The target was large ribosomal subunit protein bL17.

Target sequence: MRHRKGNAKLSKPTDQRLAMLRSIVRSLFIYGHVNVTVTRAKEARRMAEKLITCAKTNDLFSRRKVESVLHDQAVVTNIFKSFPERFEGRAGGYTRIIKIGRRRGDAALLARLELV

Starting minibinder sequence: HKKKKELEELEEKIEFLLIQEQLKVHKKADKLIEKLFSGYSEEIIQEIKRIVNKILSNFFDELFFEIFGENQ

This is the structural model for those sequences.
Amino acid sequence: MRHRKGNAKLSKPTDQRLAMLRSIVRSLFIYGHVNVTVTRAKEARRMAEKLITCAKTNDLFSRRKVESVLHDQAVVTNIFKSFPERFEGRAGGYTRIIKIGRRRGDAALLARLELV
Amino acid sequence: HKKKKELEELEEKIEFLLIQEQLKVHKKADKLIEKLFSGYSEEIIQEIKRIVNKILSNFFDELFFEIFGENQ
């Protein structure tokens, strides 16, 4: 009975993976870029672009939503000050992914995730 | 098979460690700058932070490529 009903428990990210994505996005927002695998870059892009849209909205609800994701008030304060002007006139496409080669150990595709 | 999976997990841990260490160094640098230059205007302190963090970002980029990079 038990050995065939596993569908519901396969798709949730671990706390470690979510913490990694938050760290990638924090690095992206602090430095303007981060070097990771392509897989991590694509995952972090989705999170980062949602947060940039929230920063452009620039209201209290959006600010608290971004705080709850990033867990870093200093970064949140900085992006709410700078991103509305930086991304003024854009309706998306706030980031780009540039392939930068393969990782030597396991040949994973590497990418630079950066703010436009 | 088992060794390959262990290598992939190690590579992922190192990748995550580098990102975390860069964030820690960033926070430590910002705190130190605030302490050392507390008599300066906020504009000057922010410019010093920008310059120092750019230097640190370049260092961590170089470290990333030394650890993981293939020849281009």

All structures and binding changes described here were computed from modelled interfaces, and none was measured.

The first step changed E to G at position 66, in the binder's second helix, and predicted binding dropped. E66 had made a backbone hydrogen bond to target R104, which the glycine only grazed. Glycine has the same backbone groups, so its flexibility may have loosened the helical turn that presented them. The starting sequence remained the working design.

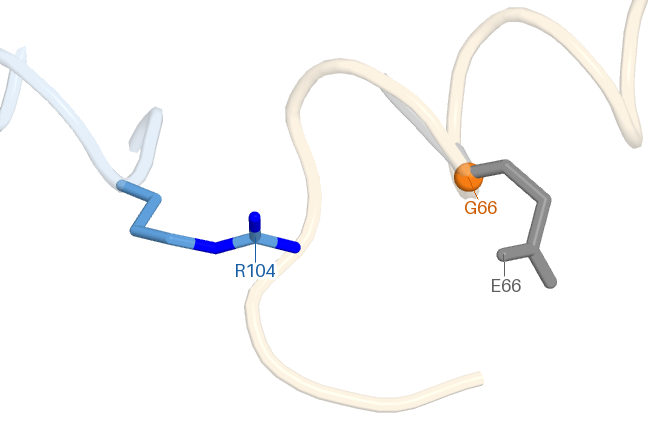
E to G at position 66 beside target R104, with the old side chain in gray, the new one in orange and target residues in blue. Only one of the repeated predictions is pictured each time, with dashes for its possible hydrogen bonds; the text goes by what most predictions agree on, which may be fewer bonds.

The binder with E to L at position 11, in the first helix, was a stronger predicted hit and became the working design. E11 had rested against target R103 and D106, forming a salt bridge with the arginine. Leucine gave up the bridge but lay against both residues and target G105, while binder I19 lost contact with target I24. A nonpolar side chain probably suited this loop because it could cover it without bringing a negative charge near D106.

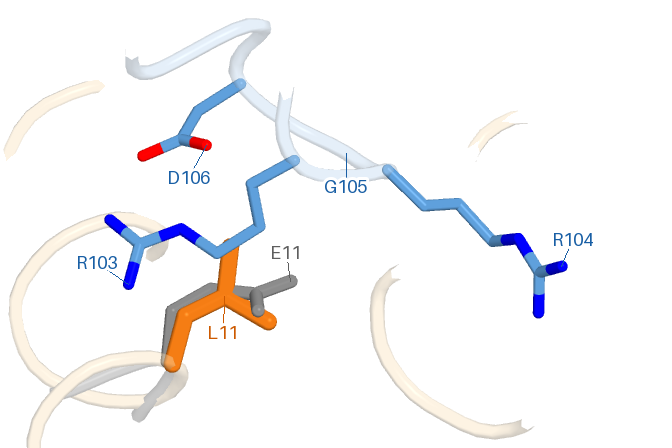
E to L at position 11, with target R103, R104, G105 and D106.

Substituting L to A at position 11 weakened modelled binding. Where leucine had covered target R103, G105 and D106, alanine reached only R103, and binder L7 also lost its contact with G105. The position appeared to need some bulk as well as the absence of an acid.

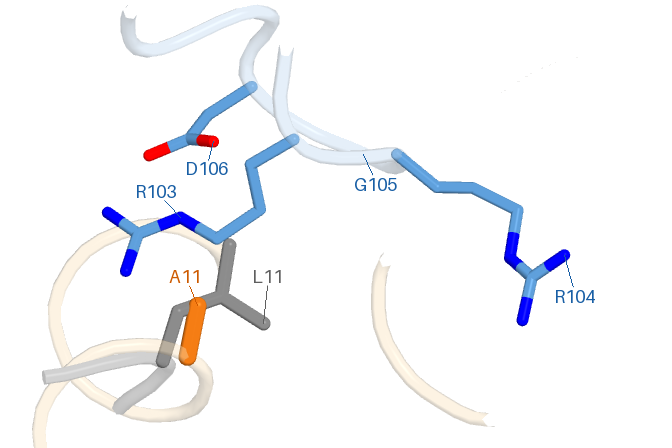
L to A at position 11, with the target loop from R103 to D106.

Against the working design, E to A at position 15 was predicted to be far weaker. This first-helix glutamate had formed a salt bridge with target R103, and the alanine variant could not be placed reliably on the target. Unlike the charge at position 11, this one seemed important for holding the arginine.

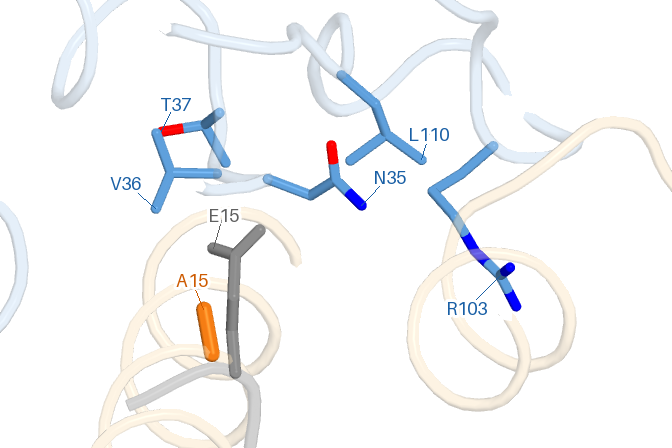
E to A at position 15, with target N35, V36, T37, R103 and L110.

With F to L at position 16, computed binding fell sharply. F16 had lain across A19 and M20 on a target helix, and leucine retained only M20. Binder D61 gained a salt bridge with target R112, but binder H26 and S57 lost their respective contacts with target I30 and Y31. These scattered changes suggested that the broad ring helped seat the whole binder.

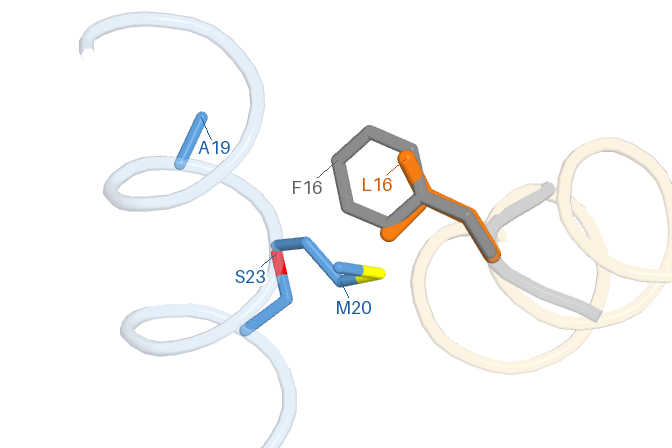
F to L at position 16, with target A19, M20 and S23.

The binder carrying F to L at position 64, in the second helix, was a much weaker predicted hit than the working design. F64 had pressed against N35 and L110 on the target's strands. With leucine, no dependable bound arrangement emerged, implying that hydrophobic character alone was insufficient there.

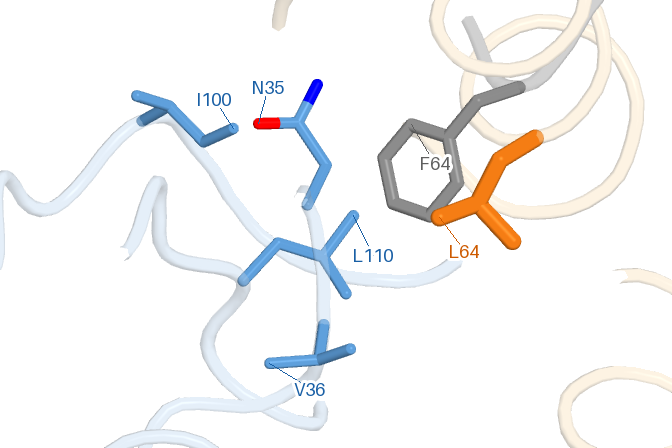
F to L at position 64, with target N35, V36, I100 and L110.

Changing F to I at position 64 greatly weakened predicted binding. The ring's contacts with target N35 and L110 again gave way to an uncertain placement. Branching closer to the backbone apparently did nothing to replace the reach and flat face of phenylalanine.

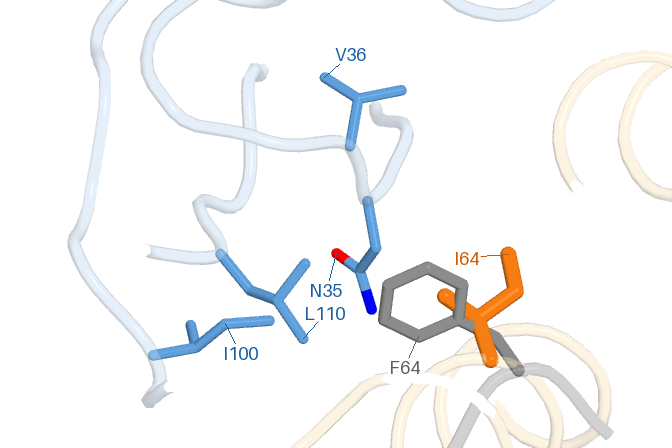
F to I at position 64, with target N35, V36, I100 and L110.

Compared with the working design, F to D at position 68 came out far weaker in the model. F68, at the end of the second helix, had leaned on target R103 and shared a backbone-to-backbone hydrogen bond with target R104. Although an acid might seem a natural partner for arginines, the variant had no well-defined binding mode. Packing by the ring may have been what kept the backbones aligned.

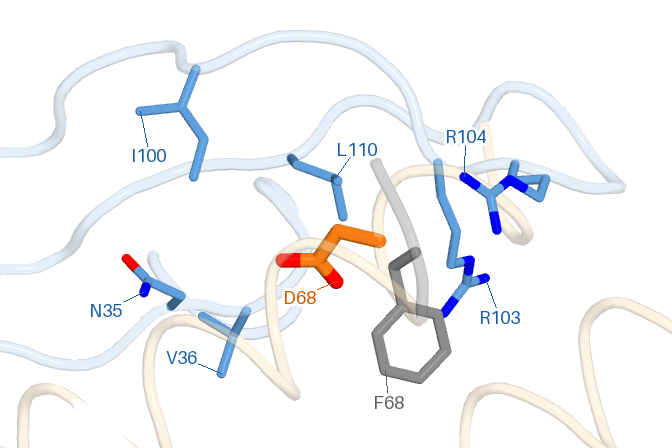
F to D at position 68, with the variant overlaid on the earlier design's pose near target I100, R103, R104 and L110.

Given F to S at position 64, expected binding dropped steeply. Small, polar serine offered little to replace the ring against target N35 and L110, and the binder's position was left unresolved. Together with leucine and isoleucine, it pointed to a need for a large aromatic side chain.

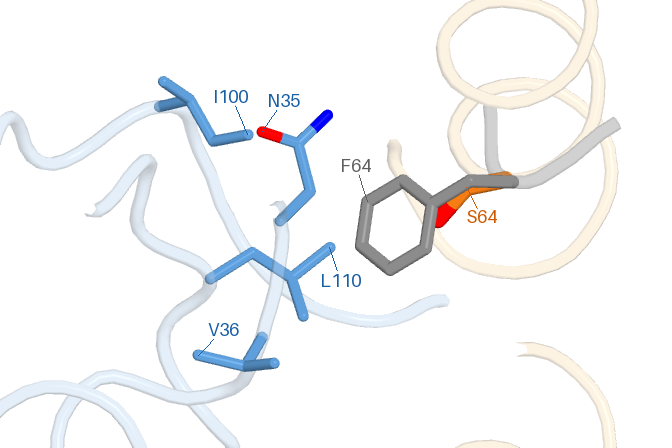
F to S at position 64, with target N35, V36, I100 and L110.

The binder with E to Q at position 12, in the first helix, was a comparable predicted hit, and the working design kept its glutamate. E12 had touched target M20 and formed a salt bridge with target R40. Glutamine lay against R40 and hydrogen-bonded to it, so a neutral polar partner seemed to serve about as well as a charged one.

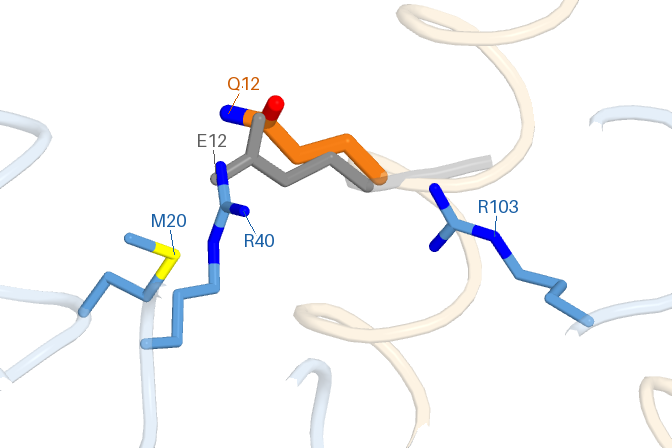
E to Q at position 12, with target M20, R40 and R103.

The substitution of I to Y at position 67 severely weakened computed binding. I67, late in the second helix, had made a backbone hydrogen bond to target R104, whereas tyrosine scarcely met that residue. The larger side chain may have disturbed the fit of the helix end against the target loop.

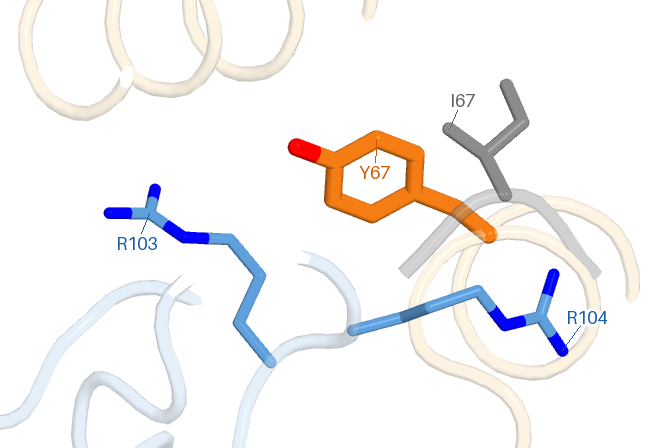
I to Y at position 67, with target R103 and R104.

Set against the working design, G to V at position 69 was predicted to be stronger, and it was carried forward. In the loop after the second helix, both residues made a backbone hydrogen bond to target R104. The differences lay elsewhere: binder E70 exchanged packing against target R102 for a hydrogen bond between their backbones, binder E15 settled against target R103, and binder D61 gained a salt bridge with target R112. Valine, being less flexible than glycine, plausibly steadied the loop in a favorable shape.

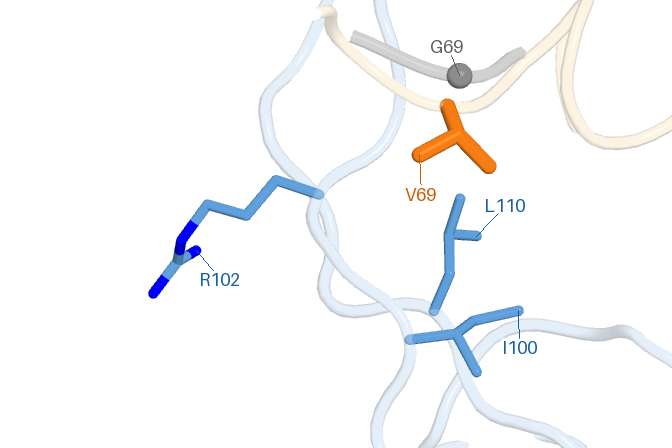
G to V at position 69, with target I100, R102 and L110.

With D to L at position 61, modelled binding fell a long way. From the second helix, D61 had hydrogen-bonded to target H33 and N35 and paired with the charge of target R112. Leucine could supply neither kind of interaction, and the variant found no convincing placement. This polar patch on the strands appeared to require a polar partner.

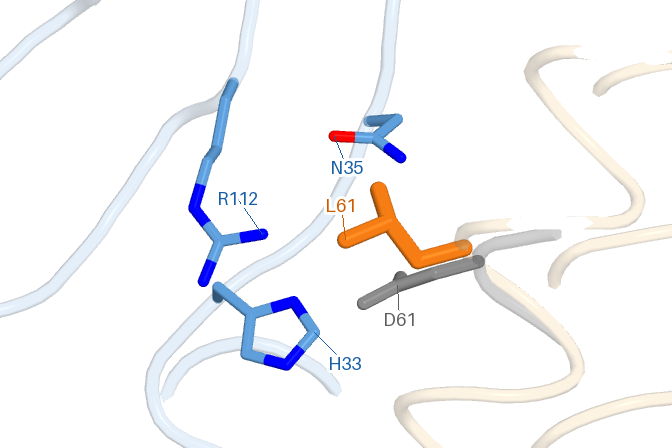
D to L at position 61, with target H33, N35 and R112.

The binder bearing F to Y at position 16 was predicted to be comparable to the working design and was not adopted. Tyrosine kept the contact with target M20 and lost that with target A19. Leucine had done the same and fared much worse, suggesting that aromatic shape mattered more than the A19 contact itself.

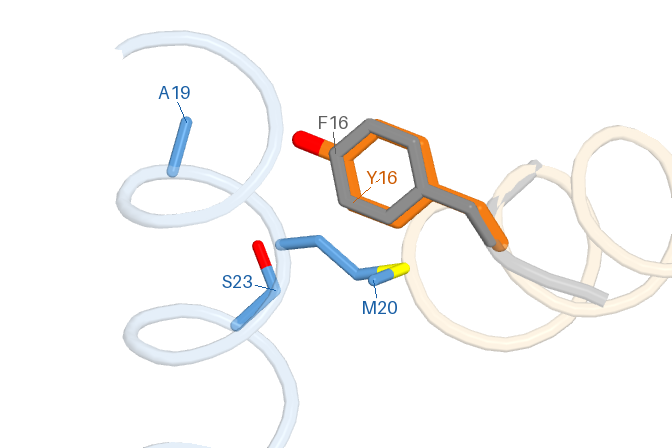
F to Y at position 16, with target A19, M20 and S23.

Changing K to E at position 27, in the first helix, had no appreciable effect on predicted binding, and lysine stayed. K27 had formed a salt bridge with target D72 in the starting design, but by this step it had no persistent partner, and glutamate found none either. That probably explained why the charge could be reversed.

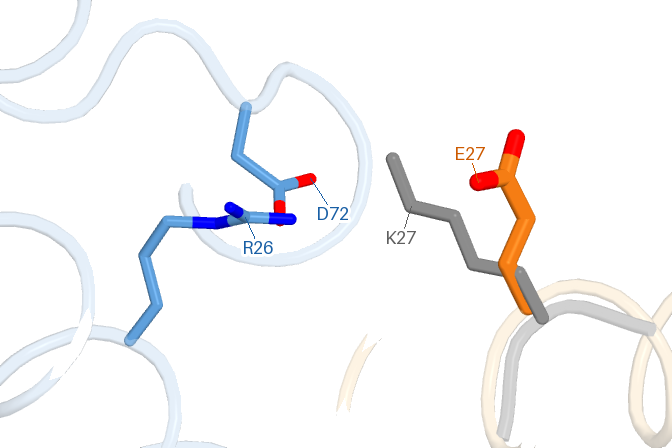
K to E at position 27, with target R26 and D72.

Relative to the working design, N to D at position 71 was equivalent in the model and was not retained. N71 had only brushed target R104, while aspartate formed a salt bridge with it. An ion pair so near the binder's end may have gained too little to outweigh the costs of shedding water and ordering the tail.

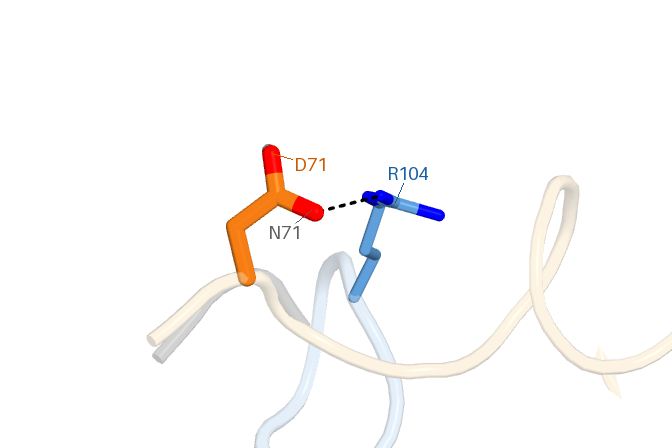
N to D at position 71, with target R104.

Given L to E at position 11, a return to the starting residue, predicted binding dropped. Leucine had rested on target R103 and D106. Glutamate touched target R103 and G105 and hydrogen-bonded to the G105 backbone, but its charge sat close to that of D106, and binder E12 lost contact with target M20. Repulsion likely outweighed the added hydrogen bond.

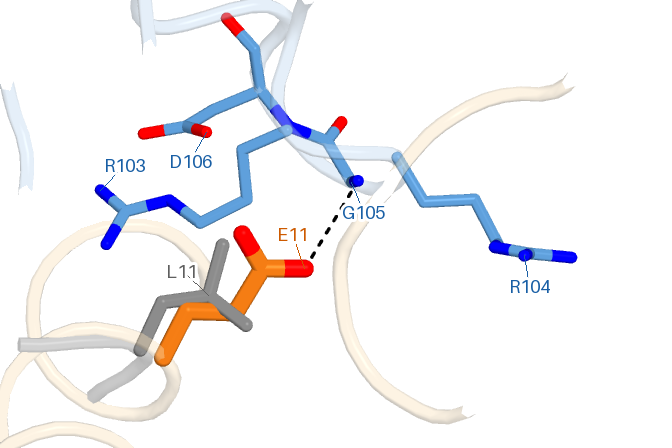
L to E at position 11, with target R103, R104, G105 and D106.

The binder with Q to S at position 22, in the first helix, was a stronger computed hit and became the working design. Serine preserved both the packing and the backbone hydrogen bond with target Y31. Binder H26 lost touch with Y31, but binder F16 reached target S23, binder I19 met target V34, and binder N53 hydrogen-bonded to the backbone of target I30. The shorter side chain may have let both helices settle more closely.

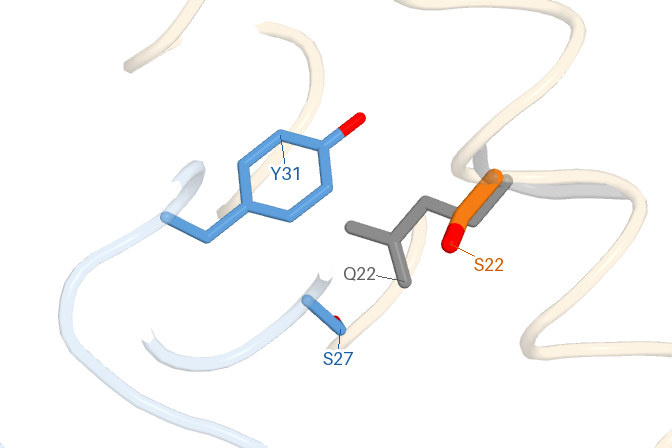
Q to S at position 22, with target S27 and Y31.

Substituting Q to E at position 20, also in the first helix, left modelled binding about level, and glutamine was kept. Q20 had hardly reached target S23. Glutamate hydrogen-bonded to that serine, but binder F16 lost its contact with it, and the gain and loss may have cancelled.

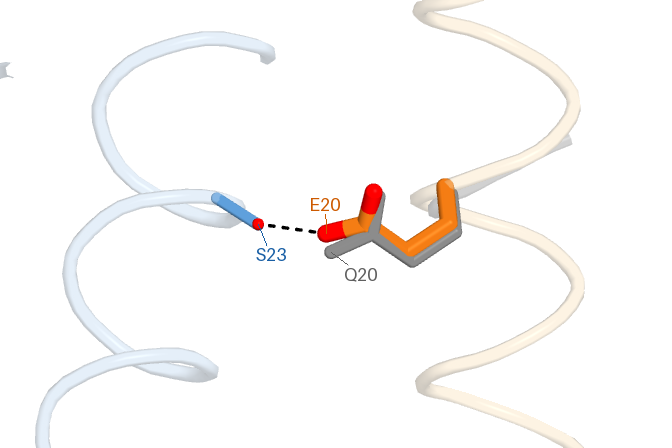
Q to E at position 20, with target S23.

The best design combined E to L at position 11, Q to S at position 22 and G to V at position 69. It was predicted to bind far better than the starting design, and its interface was modelled with confidence.

Final sequence: HKKKKELEELLEKIEFLLIQESLKVHKKADKLIEKLFSGYSEEIIQEIKRIVNKILSNFFDELFFEIFVENQ

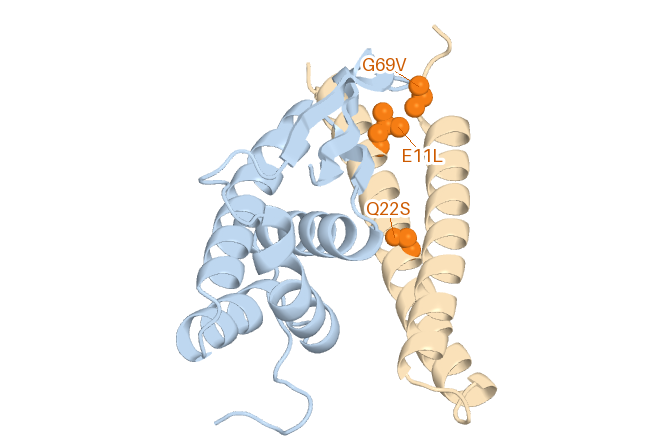
The whole final complex, with the target in pale blue, the binder in pale orange and the side chains that differ from the start as orange spheres.

On the binder's first helix, the predictions favored a sizeable nonpolar residue at position 11 against target R103 and D106, an acid at 15 to pair with R103, an aromatic ring at 16 over target M20, and a small serine at 22 beside target Y31. On the second helix, they favored aspartate at 61 for target H33, N35 and R112, phenylalanine at 64 against target N35 and L110, and phenylalanine at 68 against target R103. Binder E66, I67 and V69 were preferred in the stretch whose backbone engaged target R104.

The predictions argued against an acid or an alanine at position 11, removal of the acids at 15 or 61, loss of the rings at 16, 64 or 68, glycine at 66 and tyrosine at 67. The changes of charge at binder positions 12, 20, 27 and 71 made little difference. Despite the many arginines at this site, the model rewarded negative charge only at particular positions, and otherwise favored close packing and backbone hydrogen bonds along the target's loop.